# Mutating a nanobody against a FeoA family protein

The target is a FeoA family protein from the Terrabacteria group, possibly one domain of a longer chain. FeoA proteins are small components of bacterial ferrous iron uptake systems. The site spans a strand, the loop after it, one face of a helix and a second loop.

Target sequence: MEASAKPLAISLYNMRPGEKGIVAYFNTKDEAIIKKLMAMGVIPGLPIVLEQRFPSFIIKVGRTRAAIDQDIAKTIYVRLTTGK

Starting nanobody (VHH): QVQLVESGGGLVQPGGSLRLSCAASGSGFIIISSGWYRQAPGKQRELVAHIRAGGDIKYADSVKGRFTISRDNAKNTVYLQMNSLKPEDTAVYYCNENYLYFEDGPPGGWRAYMSWGQGTQVTVSS

Residues are numbered sequentially along each chain, without an antibody numbering scheme. All structures and outcomes here are computed predictions, plausible but untested by experiment.

In the starting model, the binder's CDR3 lay against target Tyr25, Phe26, Thr28, Ile34 and Pro44, while CDR1 covered target Glu31, Ile34, Met38 and Ile43. Each variant was made from the incumbent, the best design up to that point, and compared with it. Mutations always refer to the binder.

## Gly108→Glu + Ala112→Met

With Gly108→Glu + Ala112→Met in place, predicted binding was weaker than for the starting design, which remained the incumbent. Gly108 had brushed target Tyr25 and Asn27, and Ala112 had rested on target Pro44. The variant could not be placed reliably on the target, so its contacts are unknown. Either larger side chain may have crowded a close approach.

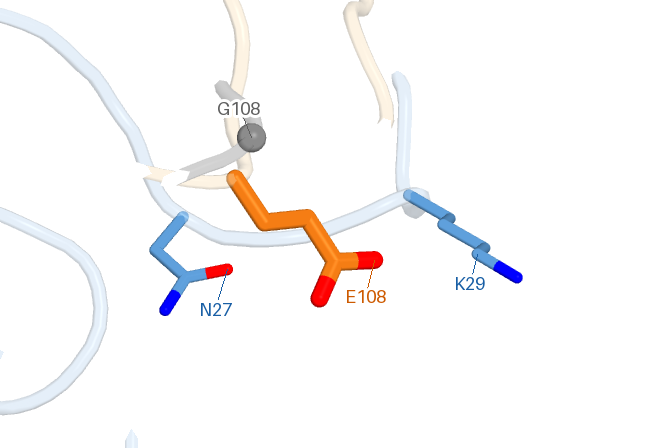
Gly108→Glu near target Asn27 and Lys29, with the old side chain gray, the new one orange and target residues blue. In every panel, a dashed line is a polar contact in that particular model; the discussion ignores those that don't recur across predictions.

## Leu100→Trp

The Leu100→Trp variant showed greatly reduced binding in the prediction. Leucine had nestled against target Phe26 and Pro44, and no dependable binding mode emerged with tryptophan. Both residues are hydrophobic, so the likely problem was fitting a broad, rigid indole into the space.

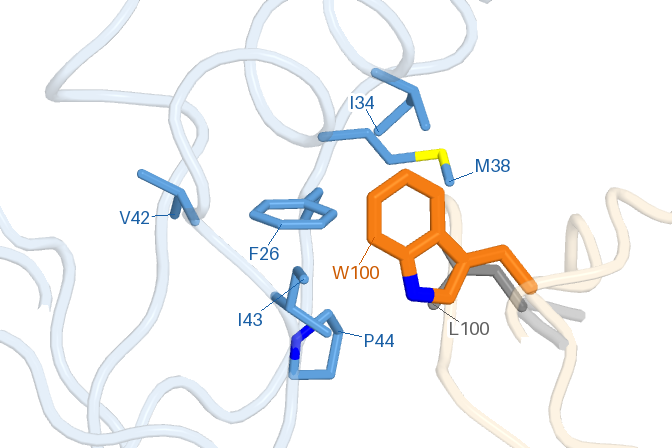
Leu100→Trp among target Phe26, Ile34, Met38 and Pro44.

## Arg111→Gln

Introduced into the binder, Arg111→Gln compromised the computed affinity. Arginine had lain against target Tyr25, whereas the variant's position was uncertain. Arginine's long chain and flat, charged tip suit an aromatic face, and the shorter, neutral glutamine may have covered it less well.

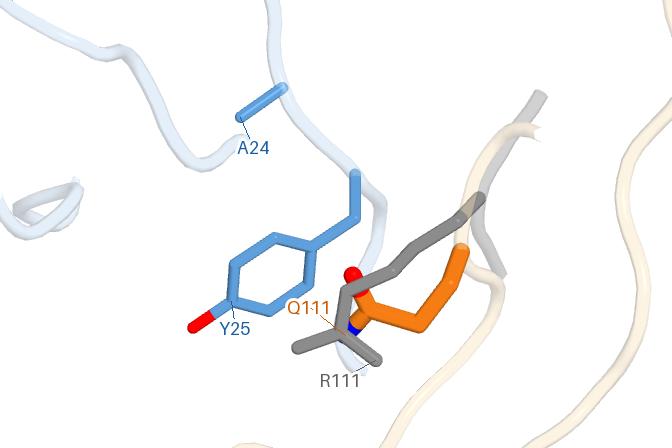
Arg111→Gln beside target Ala24 and Tyr25.

## Pro107→Lys + Arg111→Trp

Pro107→Lys + Arg111→Trp made what was predicted to be a far poorer binder than the incumbent. Both original residues had leaned on target Tyr25, and the new pair gave no trustworthy complex. Changing two neighbours of that ring may have disrupted the fit around it, though their effects cannot be separated.

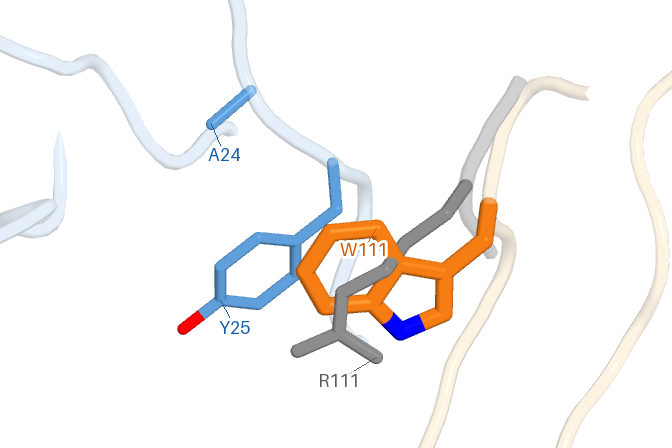
Arg111→Trp near target Ala24 and Tyr25, with the variant laid onto the earlier design's pose.

## Gly109→Tyr + Arg111→Gln

The computed verdict on Gly109→Tyr + Arg111→Gln was a much worse binder. Gly109 had skimmed target Tyr25, Phe26 and Asn27, next to where Arg111 met Tyr25, and the variant's placement was unresolved. Since Arg111→Gln alone had cost less, tyrosine probably added a penalty, perhaps through its bulk so near the strand.

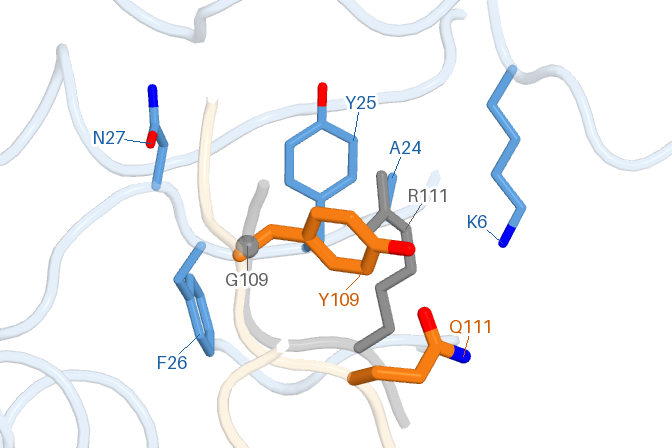
Gly109→Tyr + Arg111→Gln beside target Tyr25, Phe26 and Asn27.

## Gly109→Gln

With Gly109→Gln in place, modelled binding was far weaker than for the incumbent. Glycine's light contact with target Tyr25, Phe26 and Asn27 gave way to an uncertain arrangement. This single mutation suggested that a long side chain fits poorly at this point along the strand.

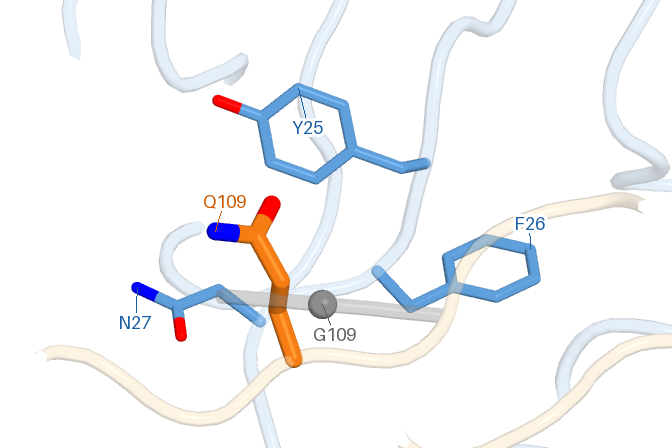
Gly109→Gln alongside target Tyr25, Phe26 and Asn27.

## Ile30→Gly

The Ile30→Gly variant showed a large drop in predicted binding. In CDR1, isoleucine had covered Glu31, Ile34 and Met38 on the target helix, and without it the model found no convincing fit. Glycine has no side chain to bury against that face and may also have loosened the loop.

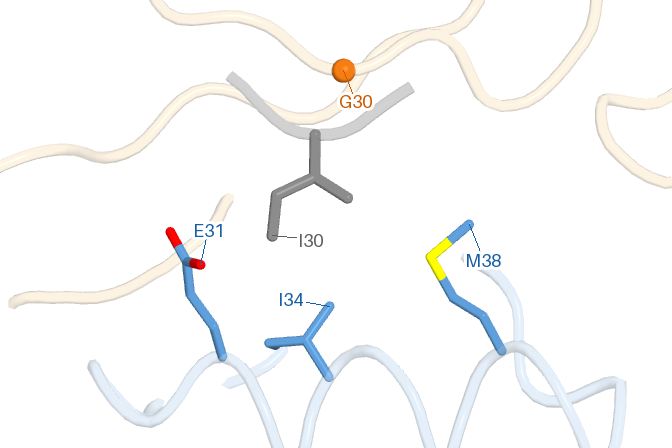
Ile30→Gly opposite target Glu31, Ile34 and Met38.

## Ile32→Asn + Arg111→Ile

Introducing Ile32→Asn + Arg111→Ile severely lowered the expected affinity. Ile32 had met target Ile43 and Arg111 target Tyr25, but the variant's contacts could not be established. A polar amide is a poor partner for an isoleucine, and a short, branched residue might not span the tyrosine ring. Either could have contributed.

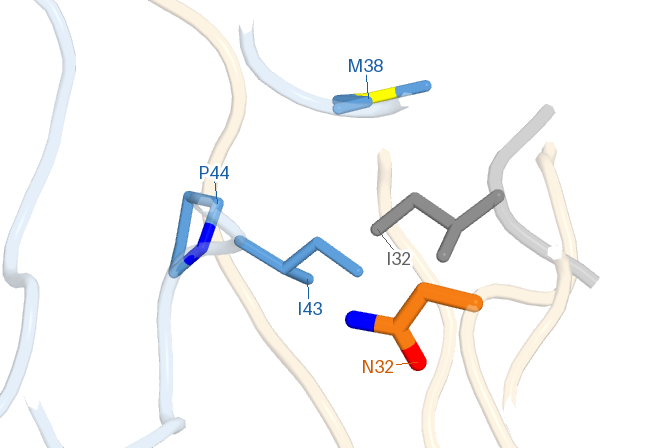
Ile32→Asn near target Met38, Ile43 and Pro44.

## Leu100→Thr

Leu100→Thr gave what was likely a far poorer binder in the model. Leucine's packing against target Phe26 and Pro44 had no reliable counterpart in the variant. Threonine probably underfilled the space and brought a hydroxyl into nonpolar surroundings. Together with the tryptophan result, this pointed to a need for both the right size and a hydrophobic surface.

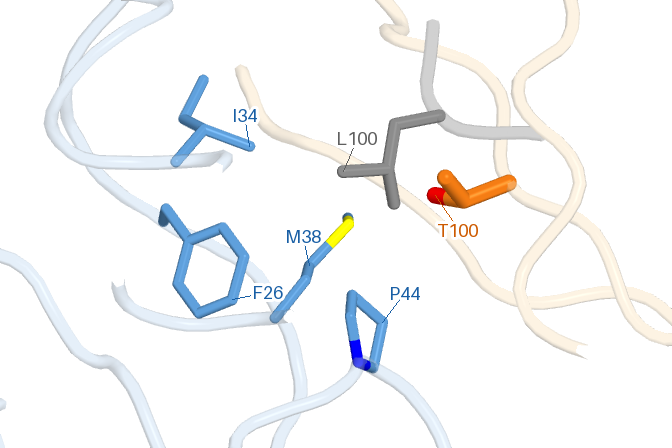
Leu100→Thr among target Phe26, Ile34, Met38 and Pro44.

## Gly109→Ile + Trp110→Val

For Gly109→Ile + Trp110→Val, the prediction was a much worse binder. Trp110 had pressed against target Phe26 and Ile34 and hydrogen-bonded to the backbone of target Thr28, while its own backbone paired with that of Phe26. No credible complex was obtained for the variant. Valine can keep a backbone bond but lacks the indole's surface and NH donor, and isoleucine may separately have crowded the strand that Gly109 had skimmed.

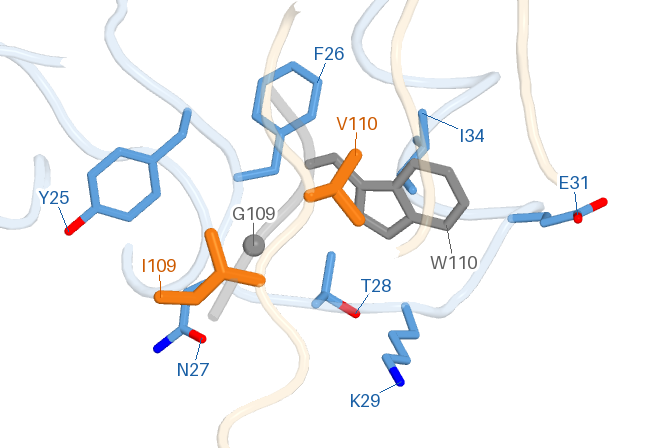
Gly109→Ile + Trp110→Val near target Tyr25, Phe26, Thr28 and Ile34.

## Gly108→Val + Ala112→Asp

With Gly108→Val + Ala112→Asp in place, computed binding was much weaker than for the incumbent. Gly108 had been close to target Tyr25 and Asn27, and Ala112 against target Pro44, but the variant's orientation was unclear. Valine restricts a backbone that glycine leaves free, and aspartate would set a charge against a nonpolar ring. Either might explain the loss.

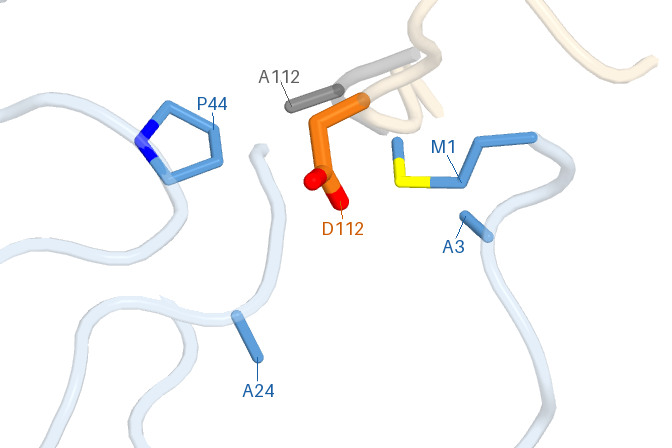
Ala112→Asp near target Ala24 and Pro44.

## Phe102→His + Trp110→Asn

The Phe102→His + Trp110→Asn variant showed sharply reduced predicted binding and no well-defined complex. Phe102 had only grazed target Thr28, whereas Trp110 had engaged target Phe26, Thr28 and Ile34. Losing the indole is therefore the more plausible cause, although it was not isolated. Asparagine can donate a hydrogen bond but offers little hydrophobic surface.

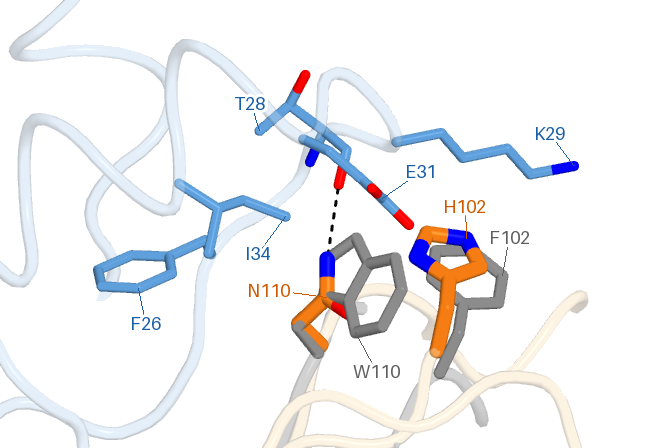
Phe102→His + Trp110→Asn near target Phe26, Thr28, Lys29 and Ile34.

## Asp104→Glu + Gly109→Thr

Introduced together, Asp104→Glu + Gly109→Thr improved the modelled affinity, and this variant became the incumbent. Asp104 had made no consistent contact, while the longer glutamate just reached target Lys29, which carries the opposite charge. Thr109 settled against target Tyr25, which glycine had only skimmed, and binder Pro107 shifted its contact from target Tyr25 to Asn27.

Threonine may be compact enough to fit where tyrosine, glutamine and isoleucine seemed not to. Neither mutation was tried alone, so the gain belongs to the pair.

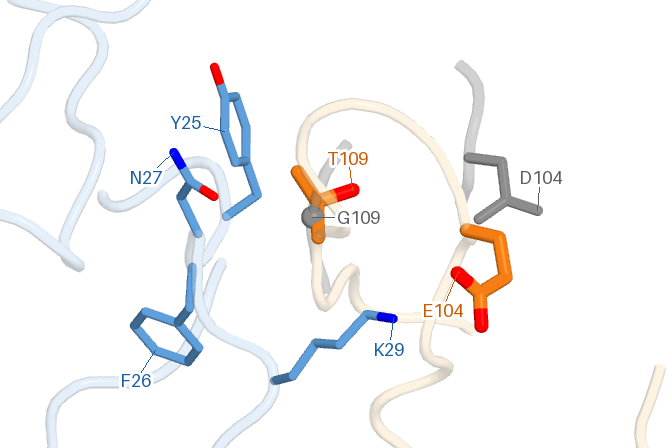
Asp104→Glu + Gly109→Thr beside target Tyr25, Phe26, Asn27 and Lys29.

## Phe102→Tyr + Thr109→Met

Phe102→Tyr + Thr109→Met yielded a binder predicted to be far poorer than the new incumbent. There, Phe102 lay against target Lys29 and Thr109 against target Tyr25, but the variant could not be positioned with confidence. Methionine's length fits the idea of limited room at position 109, though the added hydroxyl at 102 may also have mattered.

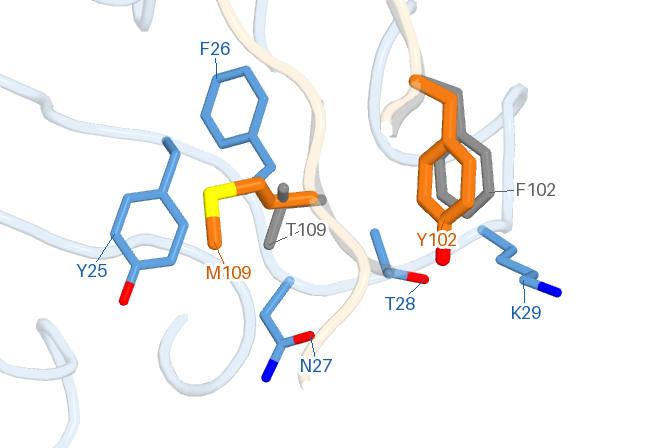
Phe102→Tyr + Thr109→Met near target Tyr25, Asn27 and Lys29.

## Ile30→Tyr

The model's verdict on Ile30→Tyr was a better binder, and it replaced the incumbent. Tyrosine kept isoleucine's contacts with target Glu31, Ile34 and Met38, extended to target Lys35 and formed a hydrogen bond with Glu31.

This helix face mixes hydrophobic and charged residues, which plausibly suits a ring tipped with a hydroxyl. The ring can cover nonpolar atoms while the hydroxyl meets a carboxylate. The earlier loss with glycine agrees that coverage matters here.

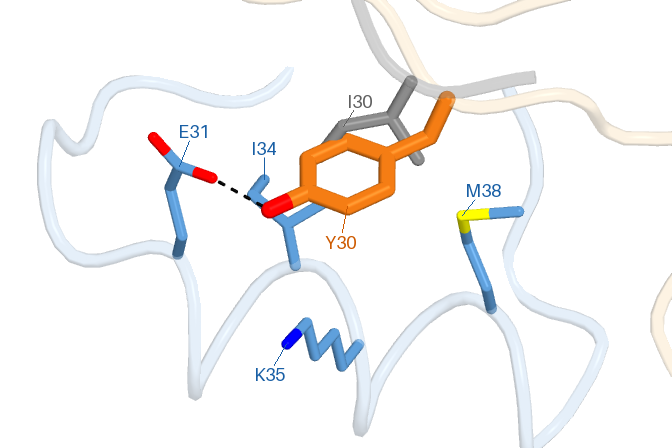
Ile30→Tyr against target Glu31, Ile34, Lys35 and Met38.

## Ile31→Glu + Thr109→Tyr

With Ile31→Glu + Thr109→Tyr in place, predicted binding was far weaker than for the incumbent. Binder Ile31 had lightly touched target Met38, and Thr109 had sat against target Tyr25. The variant's interface was unresolved. Tyrosine at 109 had again accompanied a large loss, but a new charge near the methionine could share the blame.

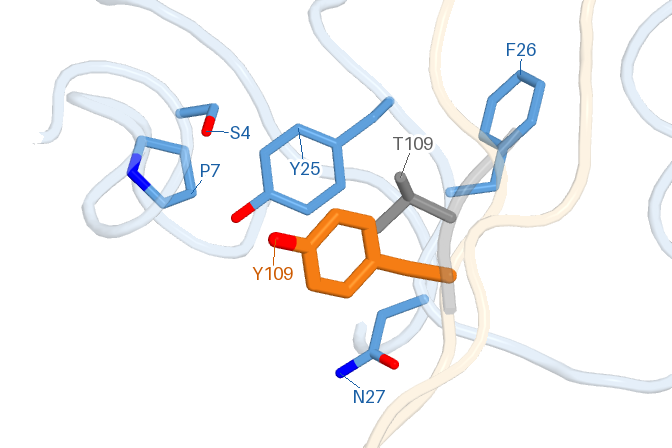
Thr109→Tyr beside target Tyr25, Phe26 and Asn27.

## Ala53→Leu + Pro107→Gly

The Ala53→Leu + Pro107→Gly variant showed improved computed binding and became the incumbent. In CDR2, leucine made firm contact with target Met38, which alanine had scarcely reached. Gly107 traded proline's packing against target Asn27 for glancing contacts with Asn27, Thr28 and Lys29, and the backbone of binder Gly108 gained a hydrogen bond to the backbone of target Thr28.

Leucine probably added hydrophobic burial, and removing the rigid proline may have let CDR3 settle against the target loop. Their separate contributions are unknown.

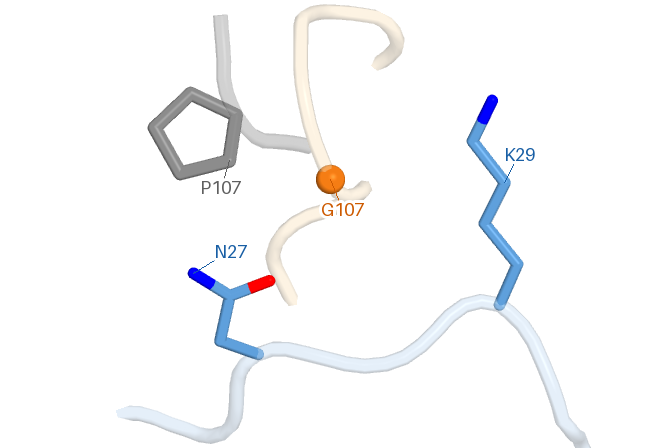
Pro107→Gly near target Asn27 and Lys29.

## Ile32→Ser + Leu100→Phe

Introducing Ile32→Ser + Leu100→Phe greatly compromised the expected affinity, so the incumbent stayed. Ile32 had covered target Ile43, and Leu100 by now touched target Met38 as well as Phe26 and Pro44. The variant had no dependable placement. Serine may have left Ile43 uncovered, and phenylalanine may have been a poor shape for leucine's space, each in keeping with earlier variants.

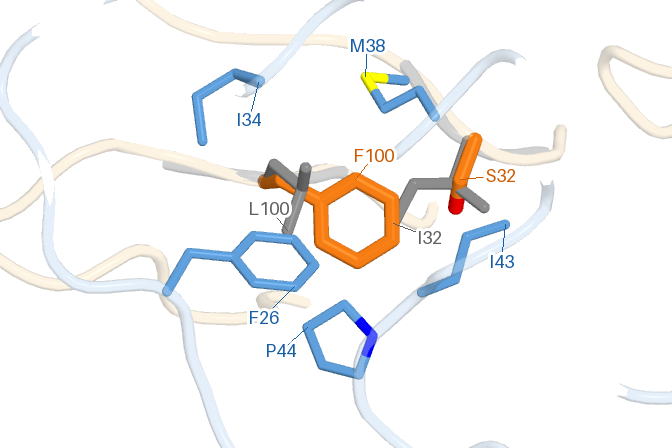
Ile32→Ser + Leu100→Phe near target Phe26, Met38, Ile43 and Pro44, with the variant laid onto the earlier design's pose.

## The resulting design

The best design carried Ile30→Tyr + Ala53→Leu + Asp104→Glu + Pro107→Gly + Gly109→Thr. It was predicted to bind far better than the starting nanobody, although its modelled interface was only moderately certain.

Final sequence: QVQLVESGGGLVQPGGSLRLSCAASGSGFYIISSGWYRQAPGKQRELVAHIRLGGDIKYADSVKGRFTISRDNAKNTVYLQMNSLKPEDTAVYYCNENYLYFEEGPGGTWRAYMSWGQGTQVTVSS

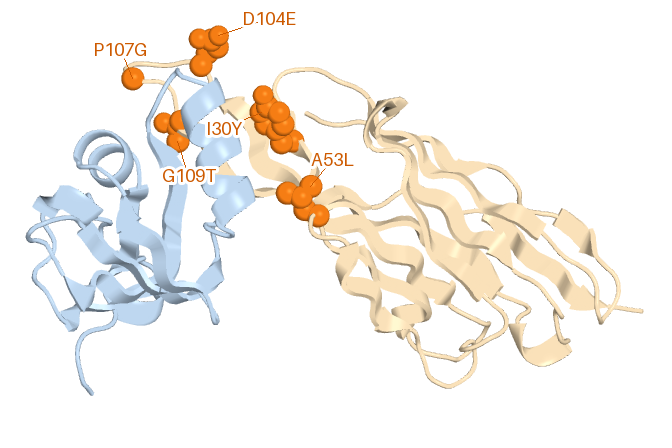
The whole final complex, with the target pale blue, the binder pale orange and side chains that differ from the start as orange spheres.

## What this target wants from a binder

The predictions favor a hydrophobic core over target Phe26, Ile34, Met38, Ile43 and Pro44. Binder Leu100 should stay medium-sized and aliphatic, since both tryptophan and threonine did badly on their own. Trp110 appears to anchor the interface through ring packing and hydrogen bonds to the target backbone. Ile32 and Ala112 supply nonpolar partners for target Ile43 and Pro44. Positions 32, 110 and 112 were changed only in pairs, so the case for keeping them is less direct.

On the target helix, the predictions favor tyrosine at binder position 30, covering the surface and bonding to target Glu31, with Leu53 alongside on target Met38. Around target Tyr25, they favor Arg111 and a compact threonine at 109. Glycines at 107 and 108 appear to let the binder's backbone approach target Thr28, while Phe102 lies against target Lys29. Glu104 was carried along with Thr109, and its own value is uncertain.

The same predictions argue against long or bulky side chains at 109, larger residues at 108 and 112, stripping the side chain from 30, and polar replacements within the hydrophobic core.